Side-chain swaps in a nanobody against a Sphingomonas response regulator

An acidic protein surface poses a chemical problem: its carboxylates are well solvated, and a binder that covers them must make up for the water it displaces. The site considered here, on a DNA-binding NarL/FixJ family response regulator from Sphingomonas, mixed aspartates and glutamates with a few nonpolar and basic side chains across helices and loops.

Target sequence: MTELTLKGCSILVVEDEYLLAEELSAALAAESVQVVGPAATVEQGTAFLRDTPRLNGAILDVNLRGEPVFDLADMLAEQGVPFMFTTGYDASIIPDRFTHVARYEKPLRMSQIIKTMGQLSYDMKV

Starting nanobody: QVQLQESGGGLVQPGGSLRLSCAASGRTGNKISDSWFRQAPGKEREFVAVAYRARGRTFYADSVQGRFTVSRDDAKNTVYLQMNSLKPEDTAVYYCAILIRISHRKPKGYWGQGTQVTVSS

Computed backbone of the complex, before any changes:
């Protein structure tokens, strides 16, 4: 059995729902991830991206209140940092340029999130 | 100001191949990605492929995976879409798009005018 591991990775979490942000952070920490954030706003997420020398991935909530998360996604793409989206119950329109990006509807299954981030971050490490 | 010009479209038989080109002119700044989209008559535009500058990563829609390849020639500031094993359902107007940062804080997207690809006997 070959497993992709997140051990030693730094992962940015952008999520404004407190309990979910804590749940995501705890699930990542259990995999020995250095959680960056969680950030509740695009402004906070941007600051974390700017202040983190090597980011291995990001999990972005498309239903973040306030500014759209997609500008932050563009910044991550510019820096070559892989990312995925999470979406809420209500429909969200994700821009066409992100059609290829993995997305998971809430309620989230943490094992699936961990597996997907492991695959994305492994490519970053190599 | 950036302008994109697609070329290479045309009529081809099923199973055939075409190579589309997208030449960029003007101030291109720091390019983030080159993308291809397509739109068949009466349908919504759909994603086909993207090539990111960072780490050279490429991604494809499931419908074209294994048949289409995106590549670039940086000296000519041109991106290509090699389309093999073409099917009638690939018939569409193909658009290139780029996402770039030109001396501004926020990246901006630019689109070409499109080139027609028709796959029929």
């Amino acid at each position: 059995m070959t497993e992709l591991t997140l051990k030693g990775c730094s992962i940015l979490v952008v999520e404004d729902e407190y309990l979910l942000a804590e749940e995501l952070s705890a699930a990542l920490a259990a995999e020995s991830v250095q959680v960056v954030g969680p950030a509740a706003t695009v402004e906070q997420g941007t600051a974390f991206l700017r202040d983190t020398p090597r980011l291995n991935g990001a999990i972005l909530d498309v239903n973040l209140r306030g500014e759209p998360v997609f500008d932050l996604a563009d910044m991550l793409a510019e820096q070559g940092v892989p990312f995925m989206f999470t979406t809420g119950y209500d429909a969200s329109i994700i821009p066409d340029r992100f059609t290829h990006v993995a997305r998971y509807e809430k309620p989230l299954r943490m094992s699936q999130i961990i597996k997907t981030m492991g695959q994305l971050s492994y490519d970053m490490k190599v | 100001q950036v302008q994109l010009q697609e070329s290479g479209g045309g009529l081809v038989q099923p199973g055939g191949s075409l190579r589309l080109s997208c030449a960029a002119s003007g101030r291109t700044g720091n390019k983030i990605s080159d993308s291809w989209f397509r739109q068949a008559p009466g349908k919504e535009r759909e994603f086909v492929a993207v090539a990111y500058r960072a780490r050279g990563r490429t991604f494809y829609a499931d419908s074209v995976q294994g048949r289409f390849t995106v590549s670039r020639d940086d000296a000519k500031n041109t991106v290509y879409l090699q389309m093999n094993s073409l099917k009638p359902e690939d018939t569409a107007v193909y658009y290139c798009a780029i996402l770039i940062r030109i001396s501004h804080r926020k990246p901006k997207g630019y689109w070409g005018q499109g080139t027609q690809v028709t796959v029929s006997s």

Residues were numbered sequentially along each chain, not by an antibody scheme. All structures, and whether binding rose or fell, were computed predictions that no measurement confirmed. Each round made one swap in the incumbent, the best design up to that point.

Round 1 made A54->G in CDR2, where the alanine lightly brushed target A77, E78, Q79 and G80. The variant ranked lower than the starting design, which stayed the incumbent. It could not be placed reliably on the target; glycine may have made the loop too flexible.

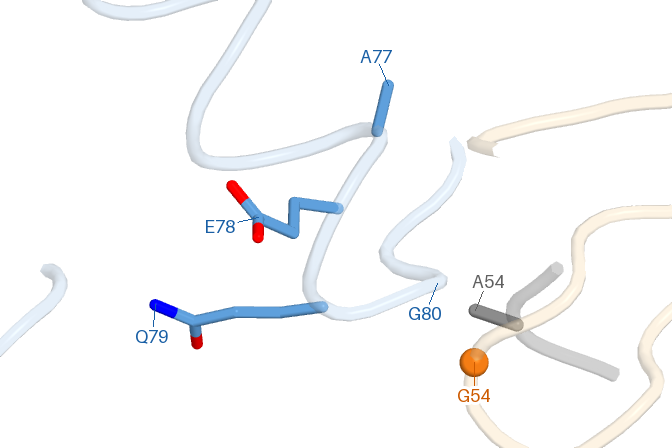
A54->G near target A77, E78, Q79 and G80, with the old side chain gray, the new one orange and target residues blue. Throughout, dashed lines are the polar contacts of just the one model drawn; a bond that most other predictions lack is treated as absent in the text.

Round 2 tried R57->N, replacing a CDR2 arginine that lay against target D123. This design was predicted to bind more weakly and was dropped. Its contacts were uncertain, but a short, neutral asparagine would lack the reach and charge that suit a neighboring aspartate.

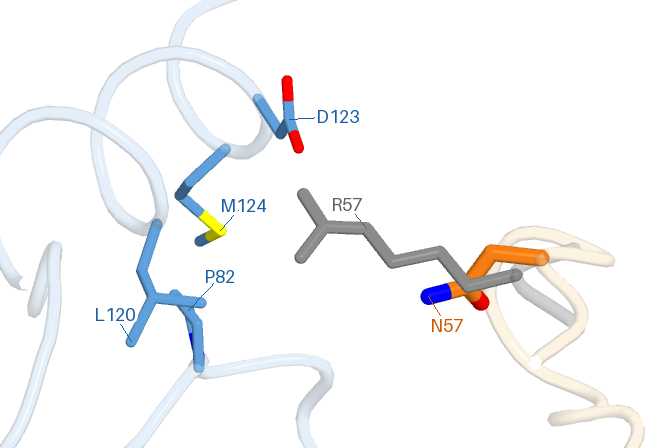
R57->N laid onto the incumbent's pose, with target P82, L120, D123 and M124.

In round 3, I32->Y changed a CDR1 residue resting on target A77 and E78. The variant was expected to be a weaker binder and was set aside. No dependable arrangement emerged, and the tyrosine may have been too bulky to sit against this helix.

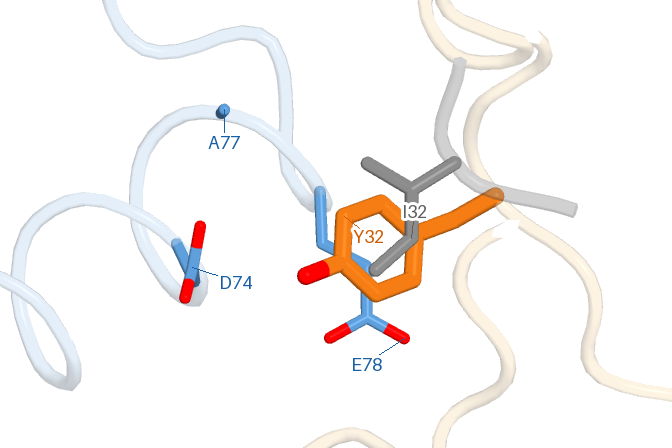
I32->Y beside target D74, A77 and E78.

Round 4 made R55->S in CDR2. The arginine touched target M124 and hydrogen-bonded to its backbone, while lying near the like charge of target R54. The swap ranked lower and was discarded. Its binding geometry was unresolved, but the arginine's contacts apparently outweighed any repulsion.

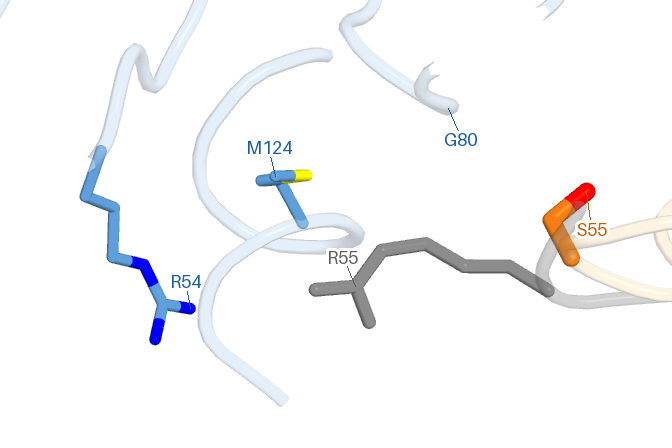
R55->S laid onto the incumbent's pose, with target R54, G80 and M124.

Round 5 tested F59->L, at a CDR2 phenylalanine packed against target H100. Binding was predicted to be weaker, so F59 stayed. The new contacts could not be assigned. Leucine is also hydrophobic, which suggested that the size or flat face of the ring mattered.

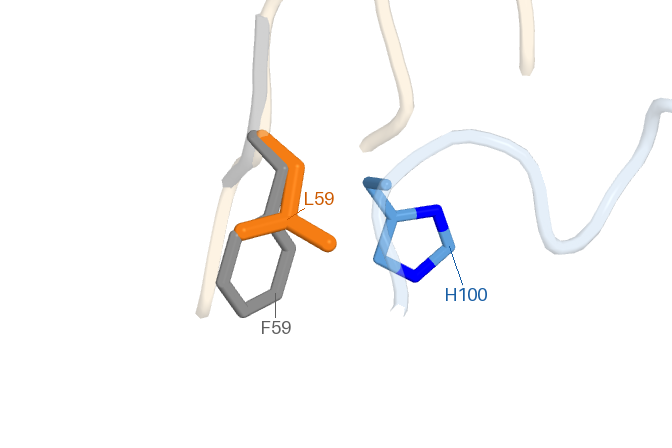
F59->L superimposed on the incumbent's pose, with target H100.

Round 6 introduced Y52->M in CDR2, where the tyrosine contacted target A77 and H100 and hydrogen-bonded to the histidine. The variant ranked lower and was not kept. It had no reliable placement, plausibly because flexible methionine offered neither the ring nor the hydroxyl.

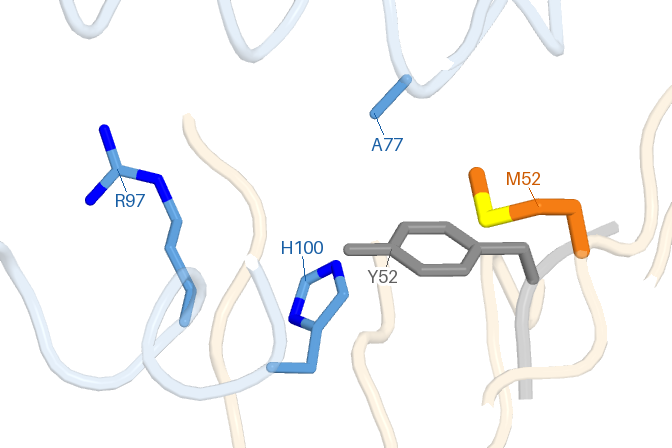
Y52->M near target A77, R97 and H100.

In round 7, R101->L replaced a CDR3 arginine that lay along target E78 and formed a salt bridge with it. The result was expected to be a weaker binder, and R101 was retained. The complex was poorly defined; leucine would have left the carboxylate without its charged partner.

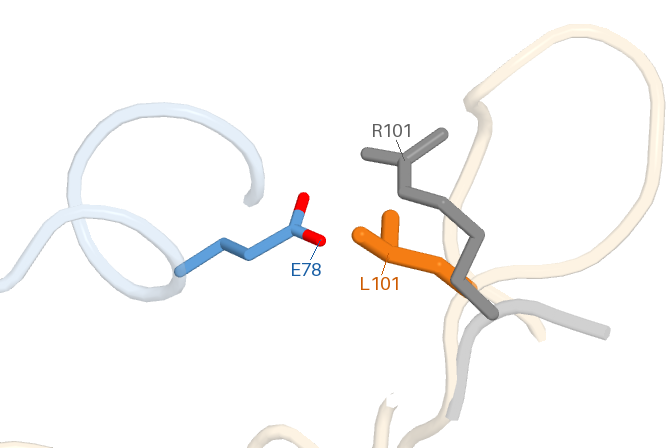
R101->L laid onto the incumbent's pose, with target E78.

Round 8 made Y52->K, again replacing the tyrosine that met target A77 and H100. This variant was predicted to bind more weakly and was dropped. Its contacts were unclear. Lysine can donate hydrogen bonds, yet it lost ground as methionine had, suggesting a need for tyrosine's rigid aromatic shape.

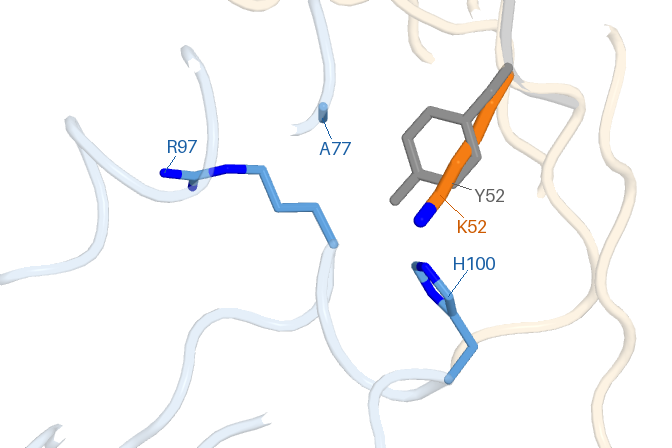
Y52->K superimposed on the incumbent's pose, with target A77, R97 and H100.

Round 9 tried P107->H in CDR3, where the proline rested against target D74. The variant was predicted to bind far more tightly and became the incumbent. H107 touched both D74 and M75 of the target, and elsewhere framework F37 gained contact with target R97. The larger, polar imidazole probably covered this acidic helix better, although freeing the backbone from proline's constraint may also have helped.

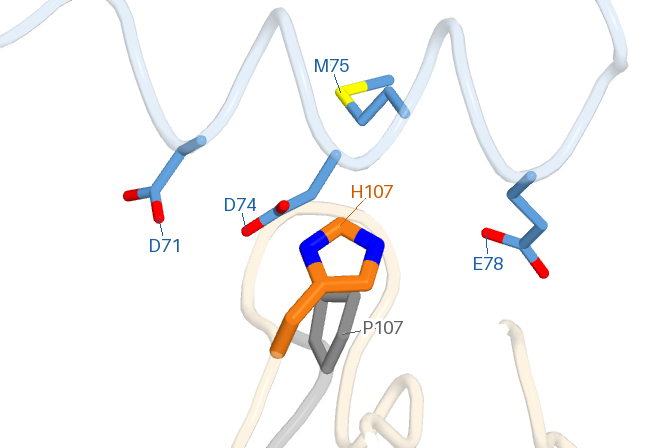
P107->H beside target D71, D74, M75 and E78.

Round 10 added V50->Q to the design carrying H107. This CDR2 valine sat against target H100. The variant ranked far lower and was discarded. No trustworthy complex was obtained; a longer, polar glutamine may have crowded the histidine or buried an unsatisfied amide.

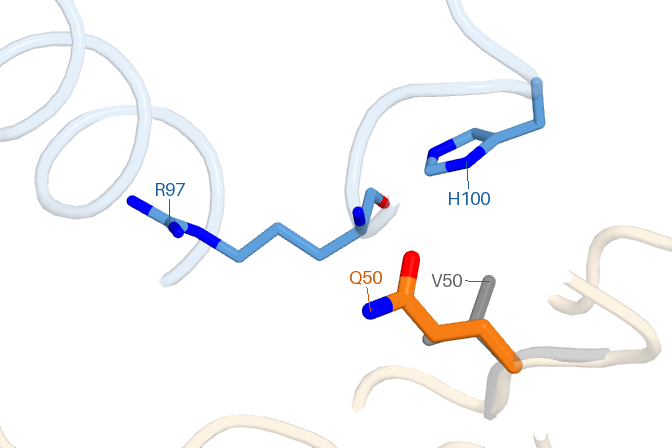
V50->Q laid onto the incumbent's pose, with target R97 and H100.

Round 11 made S33->Y at a CDR1 serine with no consistent target contact. The design was expected to be a much weaker binder, so S33 stayed. Its placement was uncertain, and lost contacts could not explain the result. Perhaps there was no room for a large ring.

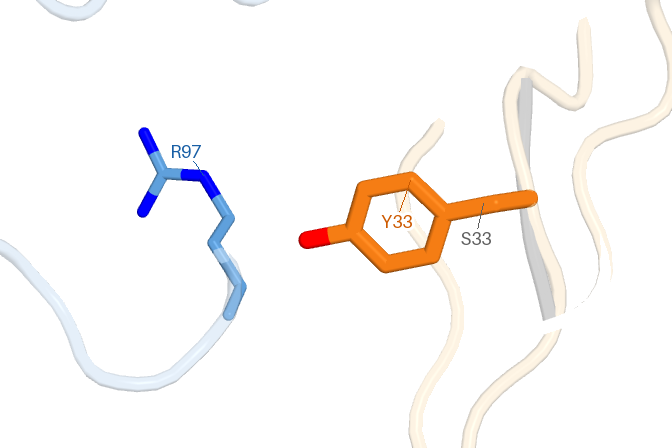
S33->Y superimposed on the incumbent's pose, with target R97.

Round 12 repeated F59->L, now alongside H107, with the phenylalanine still lying against target H100. The variant was predicted to bind far more weakly and was set aside. Once more its geometry was unresolved, suggesting that the change in CDR3 had not made this ring dispensable.

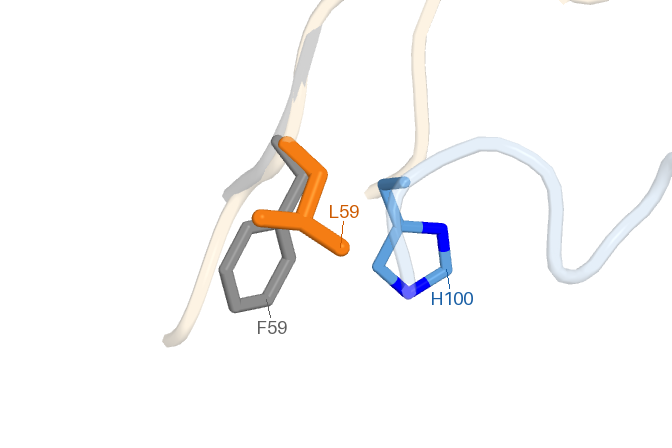
F59->L laid onto the incumbent's pose, with target H100.

In round 13, R101->N replaced the CDR3 arginine paired with target E78. The swap ranked far lower and was not carried forward. No new contacts could be trusted. Since polar asparagine and nonpolar leucine both fell short, the likely requirement was positive charge, long reach or both.

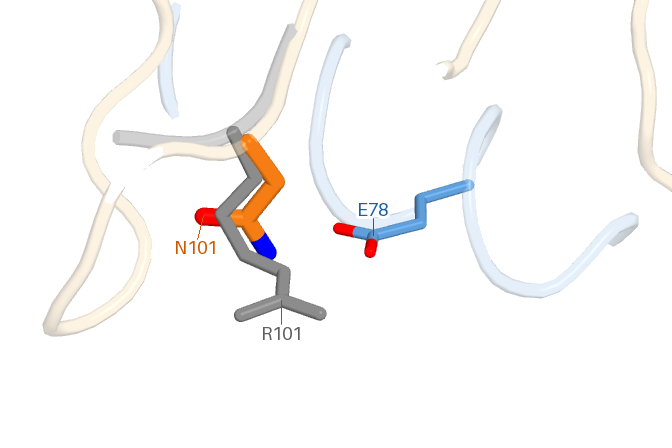
R101->N superimposed on the incumbent's pose, with target E78.

Round 14 tested H107->N, at the CDR3 histidine touching target D74 and M75. Predicted binding was much weaker, and H107 remained. The variant had no well-defined position on the target. Asparagine shares some of histidine's hydrogen-bonding ability, so polarity without proline's constraint seemed insufficient, and the ring itself probably contributed.

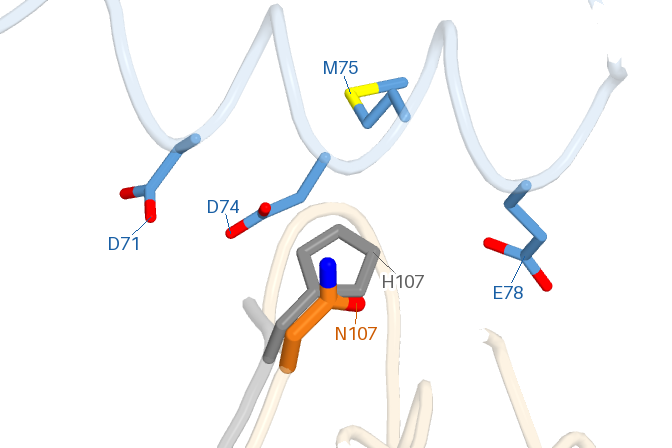
H107->N laid onto the incumbent's pose, with target D71, D74, M75 and E78.

Round 15 made G109->L at a CDR3 glycine with no consistent target contact. The variant was expected to be a stronger binder and became the incumbent, carrying P107->H + G109->L. The leucine made no lasting contact either, so direct interactions did not explain the gain. It may have restricted the base of the loop and steadied the residues facing the target.

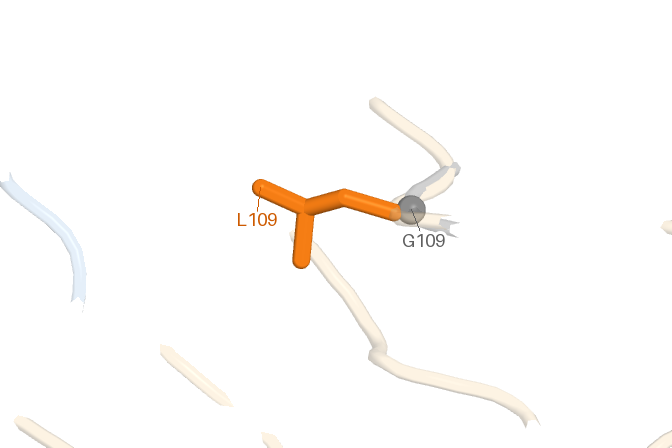
G109->L, with no target residue close enough to be drawn.

Round 16 tried F59->G, removing the CDR2 side chain that leaned on target H100. The design ranked far lower than the new incumbent and was dropped. G59 only grazed the histidine. Together with the leucine results, this pointed to a need for a broad aromatic surface here.

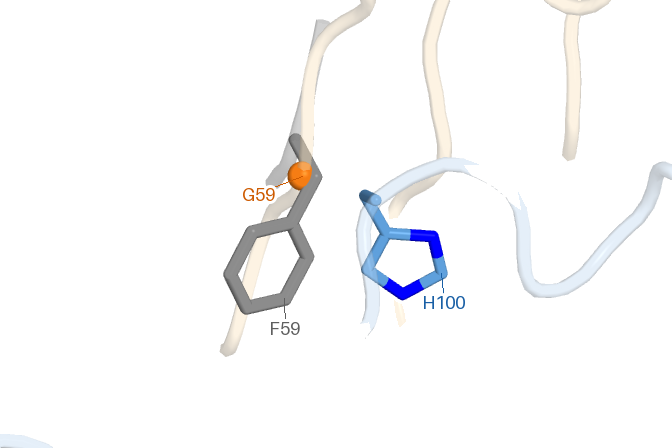
F59->G beside target H100.

Round 17 made R55->I in CDR2. In this incumbent, the arginine lay against target G80 and M124 and hydrogen-bonded to the backbone of target D123. The variant was predicted to bind far more weakly and was discarded. Its contacts were uncertain, but neither isoleucine nor the earlier serine was likely to reproduce arginine's long reach to a backbone carbonyl.

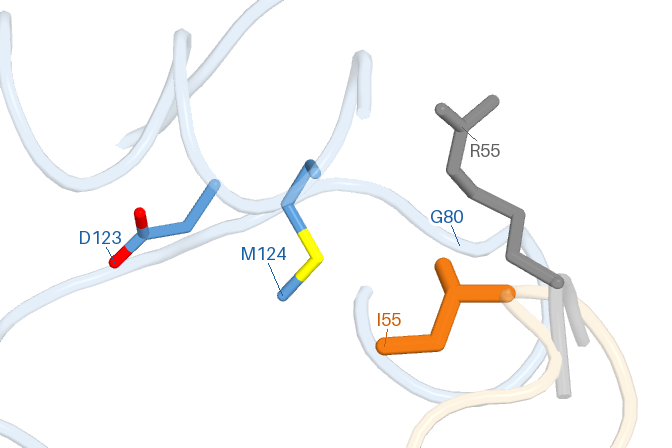
R55->I near target G80, D123 and M124.

The best design overall carried P107->H + G109->L and ranked far higher than the starting nanobody.

Final sequence: QVQLQESGGGLVQPGGSLRLSCAASGRTGNKISDSWFRQAPGKEREFVAVAYRARGRTFYADSVQGRFTVSRDDAKNTVYLQMNSLKPEDTAVYYCAILIRISHRKHKLYWGQGTQVTVSS

Its interface was predicted with moderate confidence. In that model, binder H107 also hydrogen-bonded to target E78. Elsewhere in CDR3, L99 met target D74, R105 met target T46, and K106 formed salt bridges with target E67 and D71. In CDR2, R57 formed a salt bridge with target D123.

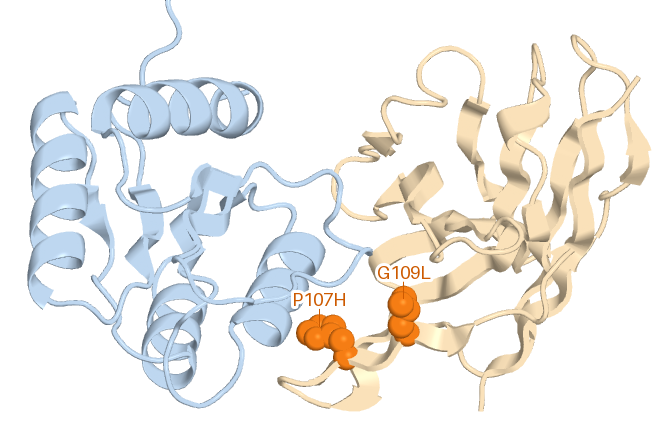
The whole final complex, with the target pale blue, the binder pale orange and side chains that differ from the start as orange spheres.

The predictions favored a binder that surrounded target H100 with aromatic and compact nonpolar side chains, namely Y52, F59 and V50. Along the acidic helix, they favored isoleucine at binder position 32, arginine at 101 and especially histidine at 107. Near target D123 and M124, they preferred the long, hydrogen-bonding side chains of R55 and R57, and away from the contact surface they preferred leucine to glycine at binder position 109. Binder K106 and framework F37, R45 and F47 also contributed modelled contacts but were never varied. The predictions disfavored neutralizing the tested arginines, removing the rings beside target H100, placing glutamine at binder position 50, and introducing tyrosine at 32 or 33 or glycine at 54.